Notebook on an antibody Fv against a Pseudomonas LytTR-type domain

The most distinctive feature of this site was an arginine, carried on a loop beside a leucine and ringed by strands that offered tyrosines and charged side chains. The target was an HTH LytTR-type domain-containing protein from unclassified Pseudomonas; domains of this family typically bind DNA. The binder was an antibody Fv, with a heavy and a light chain. No measured affinities stand behind anything below: the structures and the binding outcomes were all computed.

Target sequence: MELKRYQKKRNELGRVQLEVCDSDIFVAFWKDQNYVSAHDRDGVEWLLSADTTLRDIENADDQLVRIHHSRLIRRSCIESHRYVRPKGESNGYGVVRVGGHDYRSSRRYWTLLACKE

Starting binder, heavy and light chains: VH: QVQLVQSGAEVKKPGSSVKVSCKSSGGSISDGIISWVRQAPGQGLDWMGGINPKLGRTAYAQKFQGRVTISADIFSNTAYMELNSLTSEDTAVYFCARDGDSPFNTGFDVWGQGTTVTVSS VL: QSALTQPPAVSGTPGQRVTISCSGSDSNLRLMDINWYQQFPGTAPKLLIYSNNKRPSVVPDRFSGSKSGTSASLAISGLQSEDEAEYYCAASDSFTSAVVFGGGTQLTVL

Modelled complex:
């Protein structure tokens, strides 16, 4: 899927301009407040254009797995994953390591991730 | 609340210059990029250029390159636009406008009231 | 510089949904965020939409923006007589930092 990301360089007025990129260069996506961010395969964080949604990225790239309502990860780039069950609770949550970072998976999405193993 | 207040209307002869001021209140002129936009009678909006006062950098529309000078004085909290070699085609309302303080994206969220410049012989 | 093309006029009746299109002949519009401005006669423009589809908190939610490729659209639902104004799209050129305005669209409420 074609995406737009903000360049690391600034223009003459100090604004950061957009450039075209492909969703396949990224290993993880997450949304806070108003923007989607991504990590590339080198662990560099990028901000994506304001009109970018996780839903569109998920629908266009079947190699991405949703692990949280606000997080997608690239399945082929998973380094490890584990299930954490707090003592005295019947349910827990997943933790997925991608690109040197740990991401918490909600219980809702953990079953989908485990089935793809 | 940030406001932009511009200098008053001007009548100029062809070949002369005009300098319009844009004073910020309720915030520093250096908190964003100040742009200048003009509108000839019955016409649309035309971006002339802008300044980032914090960085001391300017950019100009190609149409006005060489004729327009945009500056800012952080001490007086005022931006300026000077247009040289005036012709009757430069008769317009001149607006200053600020975009937000985000480097990623903003529209012009604060506008001055406009300064009418009339060029006639 | 590339021009942004808007229809010169659109009209509607109170309560109707109307749209105003904005399209560029230059493919670099794909890399630009589109803003929309409302202008009443004798006044400065007012920001309605920024970043293609974002609305300032003071702007009613019946105003919405969208963008697809090199085309953008402003939609006004629940049209009111006070919406009669000139509407401009604008974009920042990703290479030169220049801002380009569309030619404007006069909205008439019948």
């Amino acid at each position: 899927m074609e995406l737009k990301r903000y360049q690391k360089k600034r223009n003459e007025l100090g604004r950061v301009q957009l450039e075209v990129c492909d969703s396949d260069i990224f290993v993880a996506f997450w949304k806070d407040q108003n923007y989607v961010s991504a990590h590339d395969r080198d662990g560099v964080e990028w901000l994506l254009s304001a009109d970018t949604t996780l839903r569109d990225i998920e629908n266009a790239d079947d190699q991405l797995v949703r692990i949280h309502h606000s997080r997608l990860i690239r399945r082929s780039c998973i380094e490890s994953h584990r299930y954490v069950r707090p003592k005295g609770e019947s349910n827990g949550y997943g933790v997925v390591r991608v690109g040197g970072h740990d991401y918490r998976s909600s219980r809702r999405y953990w079953t989908l991730l485990a089935c793809k193993e | 609340q940030v406001q932009l207040v511009q200098s008053g209307a001007e009548v100029k002869k062809p070949g002369s210059s005009v300098k319009v001021s844009c004073k910020s209140s309720g915030g520093s002129i250096s908190d964003g990029i100040i742009s200048w936009v003009r509108q000839a009678p019955g016409q649309g909006l035309d971006w002339m250029g802008g300044i980032n006062p914090k960085l001391g950098r300017t950019a100009y529309a190609q149409k006005f390159q060489g004729r327009v000078t945009i500056s800012a004085d952080i001490f007086s909290n005022t931006a300026y636009m000077e247009l040289n070699s005036l012709t009757s085609e430069d008769t317009a309302v001149y607006f200053c406008a600020r975009d937000g303080d985000s480097p990623f994206n903003t529209g012009f969220d604060v506008w001055g009231q406009g300064t009418t410049v009339t060029v006639s012989s | 510089q590339s021009a942004l093309t808007q229809p010169p006029a659109v009209s509607g009746t109170p309560g109707q949904r109307v749209t105003i299109s904005c399209s560029g002949s230059d493919s670099n519009l794909r890399l630009m965020d589109i803003n929309w401005y409302q202008q009443f006669p004798g006044t400065a423009p007012k920001l309605l939409i920024y970043s293609n589809n974002k609305r300032p908190s003071v702007v009613p939610d019946r105003f919405s923006g969208s963008k697809s490729g090199t085309s953008a659209s402003l939609a006004i639902s629940g049209l009111q007589s006070e919406d009669e104004a000139e509407y401009y799209c604008a974009a920042s050129d990703s290479f030169t930092s220049a801002v380009v305005f569309g030619g404007g669209t006069q909205l008439t409420v019948l």

Residues were numbered sequentially along each chain, not by an antibody scheme. The arginine was target R15. In the starting model, heavy D99 held it in a salt bridge, and the backbones of heavy G100 and S102 hydrogen-bonded to it. Heavy I33, N52 and A59 covered target L13, while heavy F104 lay against target Y6, V16 and L47. On the light chain, R30 paired with target E2, D33 hydrogen-bonded to target Y6, and S97 reached target N11 and L13. This design was the first current lead.

Round 1. The substitutions were heavy R57V + light D33N + light S92L. Heavy R57 had packed against target E12, light D33 had hydrogen-bonded to target Y6, and light S92 had no lasting contact. My guess, from the prediction alone, was that the trio weakened binding, and the current lead stayed. The model gave no trustworthy placement for the new side chains, so the loss could not be assigned to any one of them.

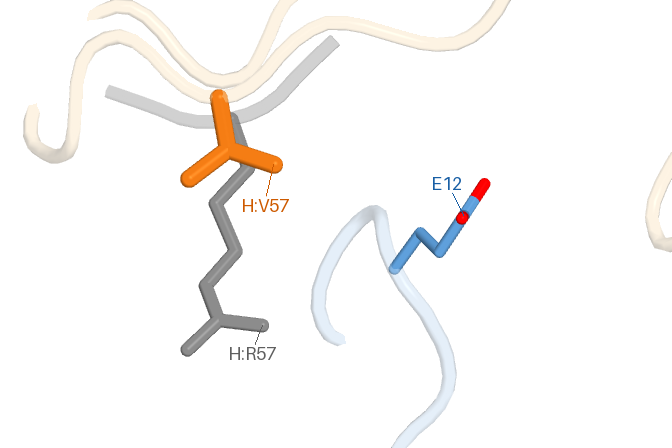
Heavy R57V laid onto the earlier design's pose, with the old side chain in gray, the new one in orange and target E12 in blue. These views use one predicted model apiece and draw its polar contacts as dashes; the text follows the consensus of the predictions, so the two can differ.

Round 2. Next came heavy G100S + heavy F104L + light L31E on the same lead. The backbone of heavy G100 had hydrogen-bonded to target R15, heavy F104 had packed on target Y6, V16 and L47, and light L31 had sat on target K4 and E19. Introducing the three into the binder lowered its predicted affinity for the target, and the lead was kept. No reliable pose emerged. Leucine lacks the aromatic ring of phenylalanine, which may have thinned the cover over Y6, but the other two changes could equally have mattered.

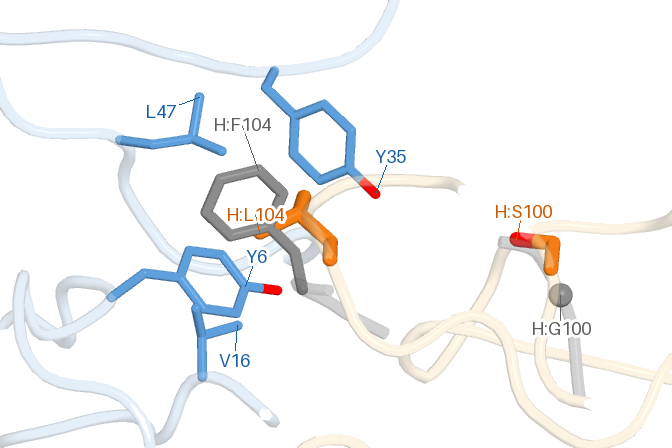
Heavy F104L and G100S, drawn with target Y6, V16, Y35 and L47.

Round 3. This round paired heavy F104R + light S92L. Heavy F104 was the aromatic side chain on target Y6, V16 and L47; light S92 had no lasting contact with the target. The pair left the binder a weaker one by prediction, so neither substitution was carried forward. The new contacts could not be read with confidence, and the cause stayed open.

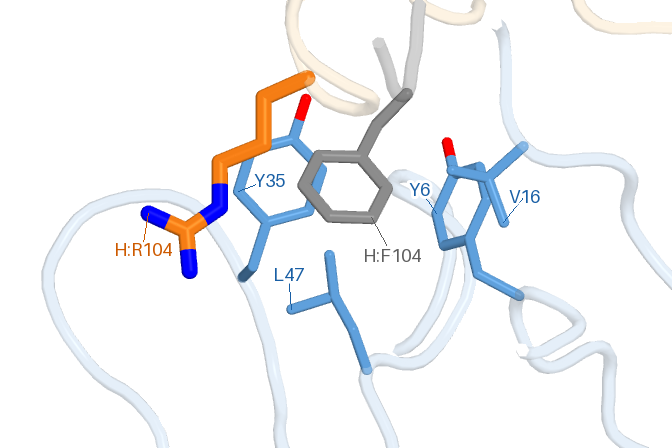
Heavy F104R, drawn with target Y6, V16, Y35 and L47.

Round 4. Heavy F104R returned, this time with light S94H. The phenylalanine's contacts were as before, and light S94 had packed on target Q17. Binding was evaluated by computation for F104R + S94H, which hurt it, and the lead did not change. Again the modelled interface was too uncertain to show where either new side chain settled, or why the pair lost.

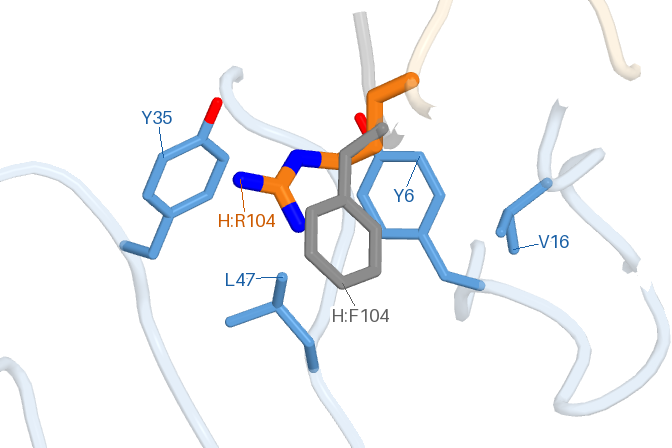
Heavy F104R from the pairing with light S94H, drawn with target Y6, V16, Y35 and L47.

Round 5. The substitutions were heavy D101Y + heavy P103V + light N52Q. Heavy D101 had only grazed target R15, and light N52 only grazed target D51. Heavy P103 had done more, packing on target R10 and V16 and sharing a backbone-to-backbone hydrogen bond with V16. Upon D101Y + P103V + N52Q, the complex with the target was predicted to form less readily, and the lead stood. With no dependable pose, the contacts did not explain which change was responsible.

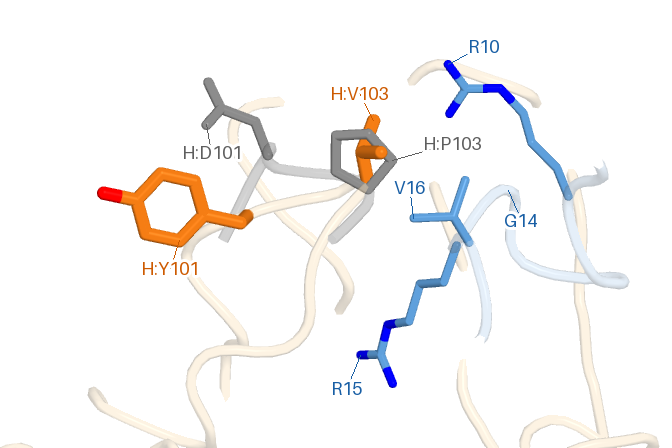
Heavy P103V and D101Y, drawn with target R10, G14, R15 and V16.

Round 6. Heavy I33E + heavy I51Q + light R30K went in together. Heavy I33 had packed on target L13 and R15, and heavy I51 had made slight contact with L13. Light R30 had formed a salt bridge with target E2 and a backbone hydrogen bond to target K4. My guess, again only a prediction, was that this trio weakened binding by a large margin; the lead was retained. The new pose was not trustworthy. A charged glutamate probably suited greasy L13 poorly, though the round did not isolate it.

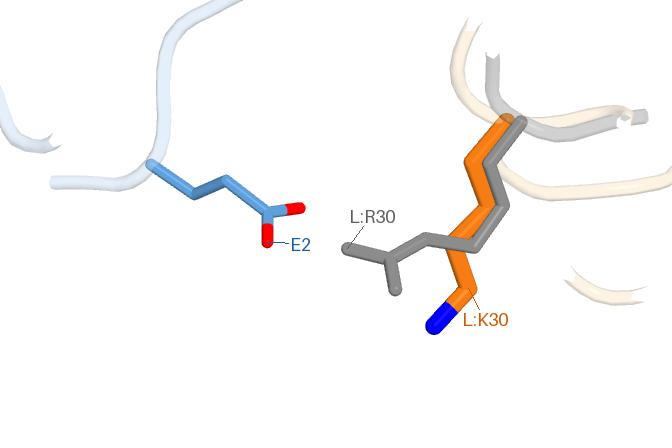
Light R30K laid onto the earlier design's pose, with target E2.

Round 7. The substitutions were heavy D99E + light S51N + light S97N. Heavy D99 held the salt bridge with target R15, light S51 only brushed target A50, and light S97 hydrogen-bonded to target N11 and packed on L13. Introducing them into the binder raised its predicted affinity for the target, and all three were carried forward in a new current lead. Heavy E99 kept the salt bridge, light N51 hydrogen-bonded to target Y35, and light N97 kept its old contacts while its backbone hydrogen-bonded to R15. Heavy P103 lost its backbone bond with V16. The likely gain was from asparagine's larger polar side chains, but the three were not separated.

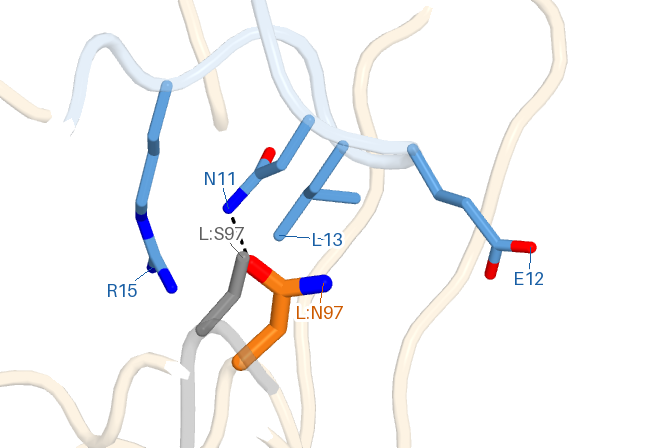
Light S97N, drawn with target N11, E12, L13 and R15.

Round 8. Heavy F104R + light S94H, the pair from Round 4, was placed on the new lead. There heavy F104 packed on target Y6, V16 and L47, and the backbone of light S94 hydrogen-bonded to target Q17. The pair left the binder a much stronger one by prediction, and both substitutions were carried forward. Heavy R104 packed on target Y35 and L47, and light H94 on Q17. Heavy P103 moved from R10 onto Y6 and L47, while the backbone of heavy D101 hydrogen-bonded to R10. Perhaps P103 took over part of the greasy surface that F104 had covered. Why the same pair lost on the starting design was not clear from the contacts.

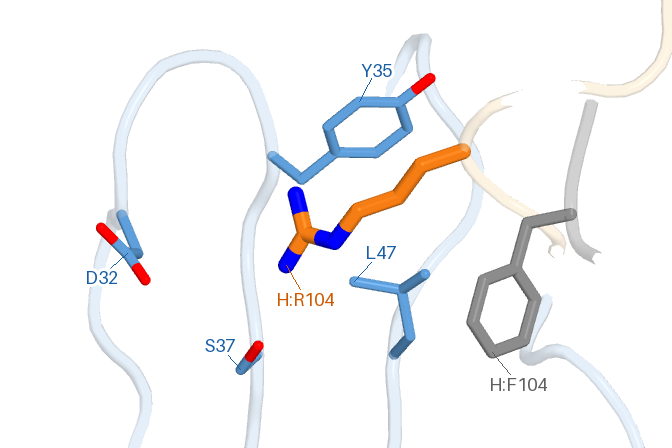
Heavy F104R with the old binder laid onto the new pose, drawn with target D32, Y35, S37 and L47.

Round 9. Heavy R57V + light S92L were tried on this lead. Heavy R57 now packed on target E12 and formed a salt bridge with it; light S92 just touched target R15. Binding was evaluated by computation for the pair, which hurt it, and the lead was unchanged. Heavy V57 still packed on E12 but could not keep the salt bridge. Light L92 packed on R15, as did heavy I33, yet light L31 lost its packing on target L18 and E19. The lost charge pairing may have contributed.

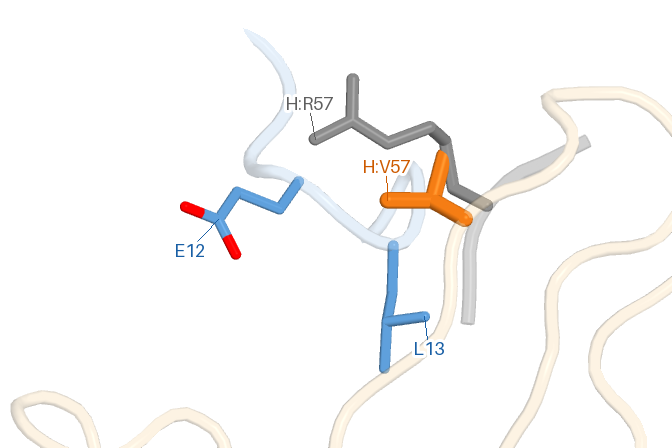
Heavy R57V, drawn with target E12 and L13.

Round 10. Heavy L55T joined heavy R57V + light S92L. Heavy L55 had made light contact with target E12, L13 and G14; the other two residues stood as in Round 9. Upon L55T + R57V + S92L, the complex was predicted to form far less readily, so the lead remained. Heavy T55 only grazed E12, V57 packed on E12 and L13, and L92 packed on R15. Light L31 gained target V20, but heavy P103 lost L47. Threonine, smaller and more polar, probably covered L13 less well than leucine.

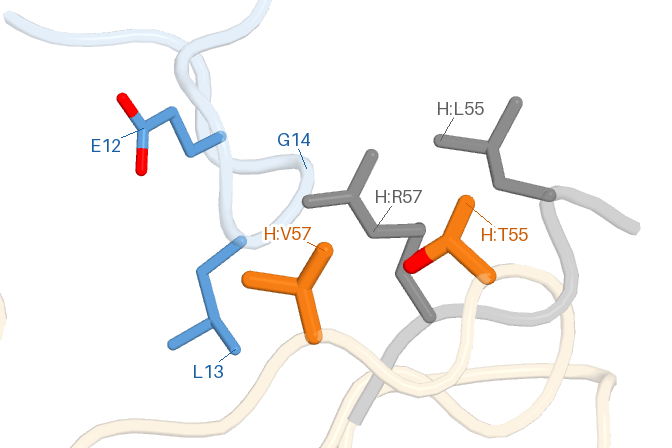
Heavy R57V and L55T, drawn with target E12, L13 and G14.

Round 11. Here heavy D109A accompanied heavy R57V + light S92L. Heavy D109 had no lasting contact with the target; R57 and S92 had the roles already described. My guess, as a prediction, was that the trio weakened binding greatly, and none of it was kept. Heavy A109 also stayed clear of the target. V57 packed on E12 and L13, L92 and heavy I33 on R15, and heavy R104 added Y6. Heavy P103 moved from Y6 and L47 back to R10, and heavy D101 lost its backbone bond to R10. The contacts did not settle which substitution caused this.

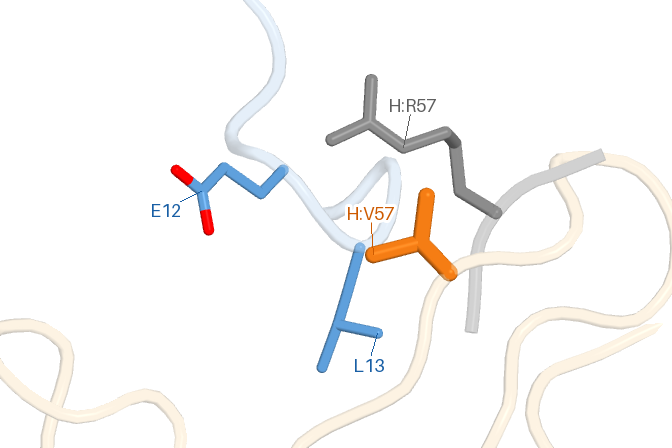
Heavy R57V from the round with D109A, drawn with target E12 and L13.

Round 12. The light chain alone was changed, with N53V + H94L. Light N53 had lightly touched target A50 and D51, and light H94 had packed on target Q17. Introducing the pair into the binder lowered its predicted affinity for the target, and the lead held. Light V53 packed on A50 and D51, and L94 on Q17, but heavy R57 lost its packing on E12 and light L31 lost L18. Greasy side chains were probably a poor match for polar Q17 and charged D51.

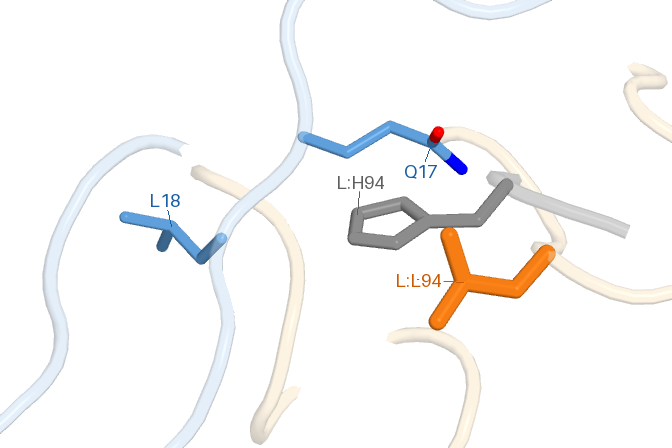
Light H94L, drawn with target Q17 and L18.

Round 13. Heavy G50L + heavy R104L followed. Heavy G50 had barely met target L13, and heavy R104 had packed on target Y35 and L47. The pair left the binder a far weaker one by prediction, and the lead was kept. Heavy L50 packed on L13 and L104 on Y6 and L47, and light S92 gained a hydrogen bond to R15. Against that, heavy I33 and N52 lost their packing on L13, and heavy R57 lost E12. Leucine's bulk at position 50 may have crowded its neighbors away from L13.

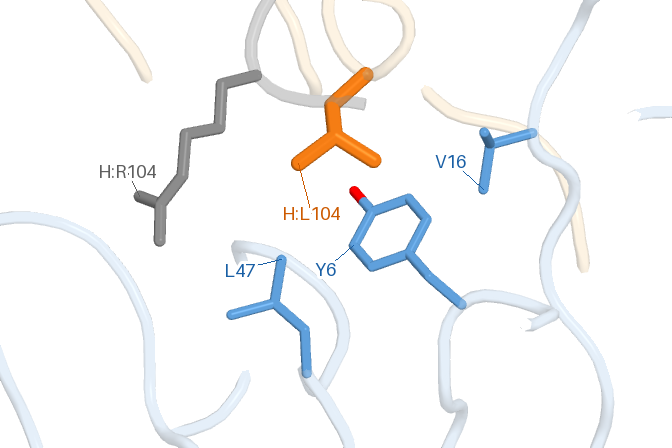
Heavy R104L with the old binder laid onto the new pose, drawn with target Y6, V16 and L47.

Round 14. Heavy R57V + heavy D109A were combined with light D33N. Heavy R57 had packed on and paired with target E12, heavy D109 had no lasting contact, and light D33 had hydrogen-bonded to target Y6. Binding was evaluated by computation for the trio, which helped it, and all three entered the new lead. V57 packed on L13, and N33 kept the bond to Y6. The backbones of heavy P103 and R104 gained hydrogen bonds to Y6 and Y35, and light N52 gained one to D51. Heavy A59 lost L13, and light R30 lost its backbone bond to K4. Valine on leucine is a sound greasy match, which may have helped offset the lost salt bridge.

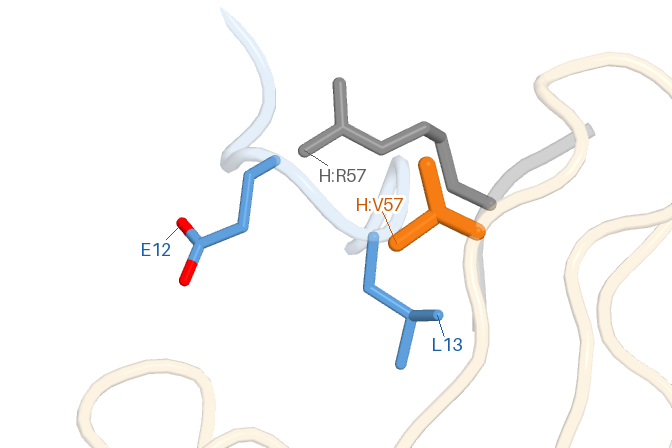
Heavy R57V from the round with D109A and light D33N, drawn with target E12 and L13.

The design from Round 14 was the overall best, predicted to bind far more strongly than the starting one. It carried heavy R57V, D99E, F104R and D109A, and light D33N, S51N, S94H and S97N.

Final binder, heavy and light chains: VH: QVQLVQSGAEVKKPGSSVKVSCKSSGGSISDGIISWVRQAPGQGLDWMGGINPKLGVTAYAQKFQGRVTISADIFSNTAYMELNSLTSEDTAVYFCAREGDSPRNTGFAVWGQGTTVTVSS VL: QSALTQPPAVSGTPGQRVTISCSGSDSNLRLMNINWYQQFPGTAPKLLIYNNNKRPSVVPDRFSGSKSGTSASLAISGLQSEDEAEYYCAASDHFTNAVVFGGGTQLTVL

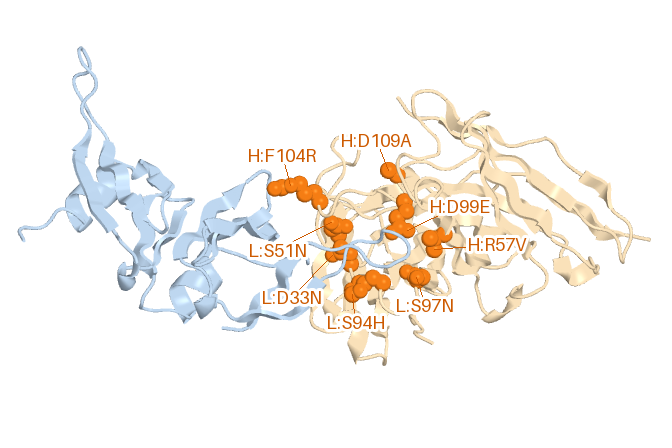
The whole final complex, with the target in pale blue, the binder in pale orange and the side chains that differ from the start as orange spheres.

What this target wants, as far as the predictions go, was an acid at heavy 99 for target R15; aspartate and glutamate both made that salt bridge. Around target L13 they favored compact, mostly greasy cover from heavy I33, N52 and V57. Valine at 57 lost in four rounds and won in one, and light S92L was present in all four losses. Rounds 11 and 14 differed only in carrying S92L or D33N, so the partner mattered, though which of those two tipped the balance was not shown.

At heavy 104 the predictions favored arginine, but only after the Round 7 changes. In the final model it packed on target Y35 and L47 and formed a salt bridge with target D32. Leucine there lost in both of its rounds, each time in company. Heavy P103 covered target Y6, V16 and L47.

The light chain was favored as a largely polar surface: R30 for target E2, N33 for Y6, N51 for Y35, N52 and N53 for D51, and N97 for N11 and E12. H94 packed on R15 and Q17. The predictions counseled against leucine at light 92, which lost in all five of its rounds, though never tested alone. With similar doubt, they disfavored greasy replacements at light 53 and 94, bulk at heavy 50, and a charge at heavy 33.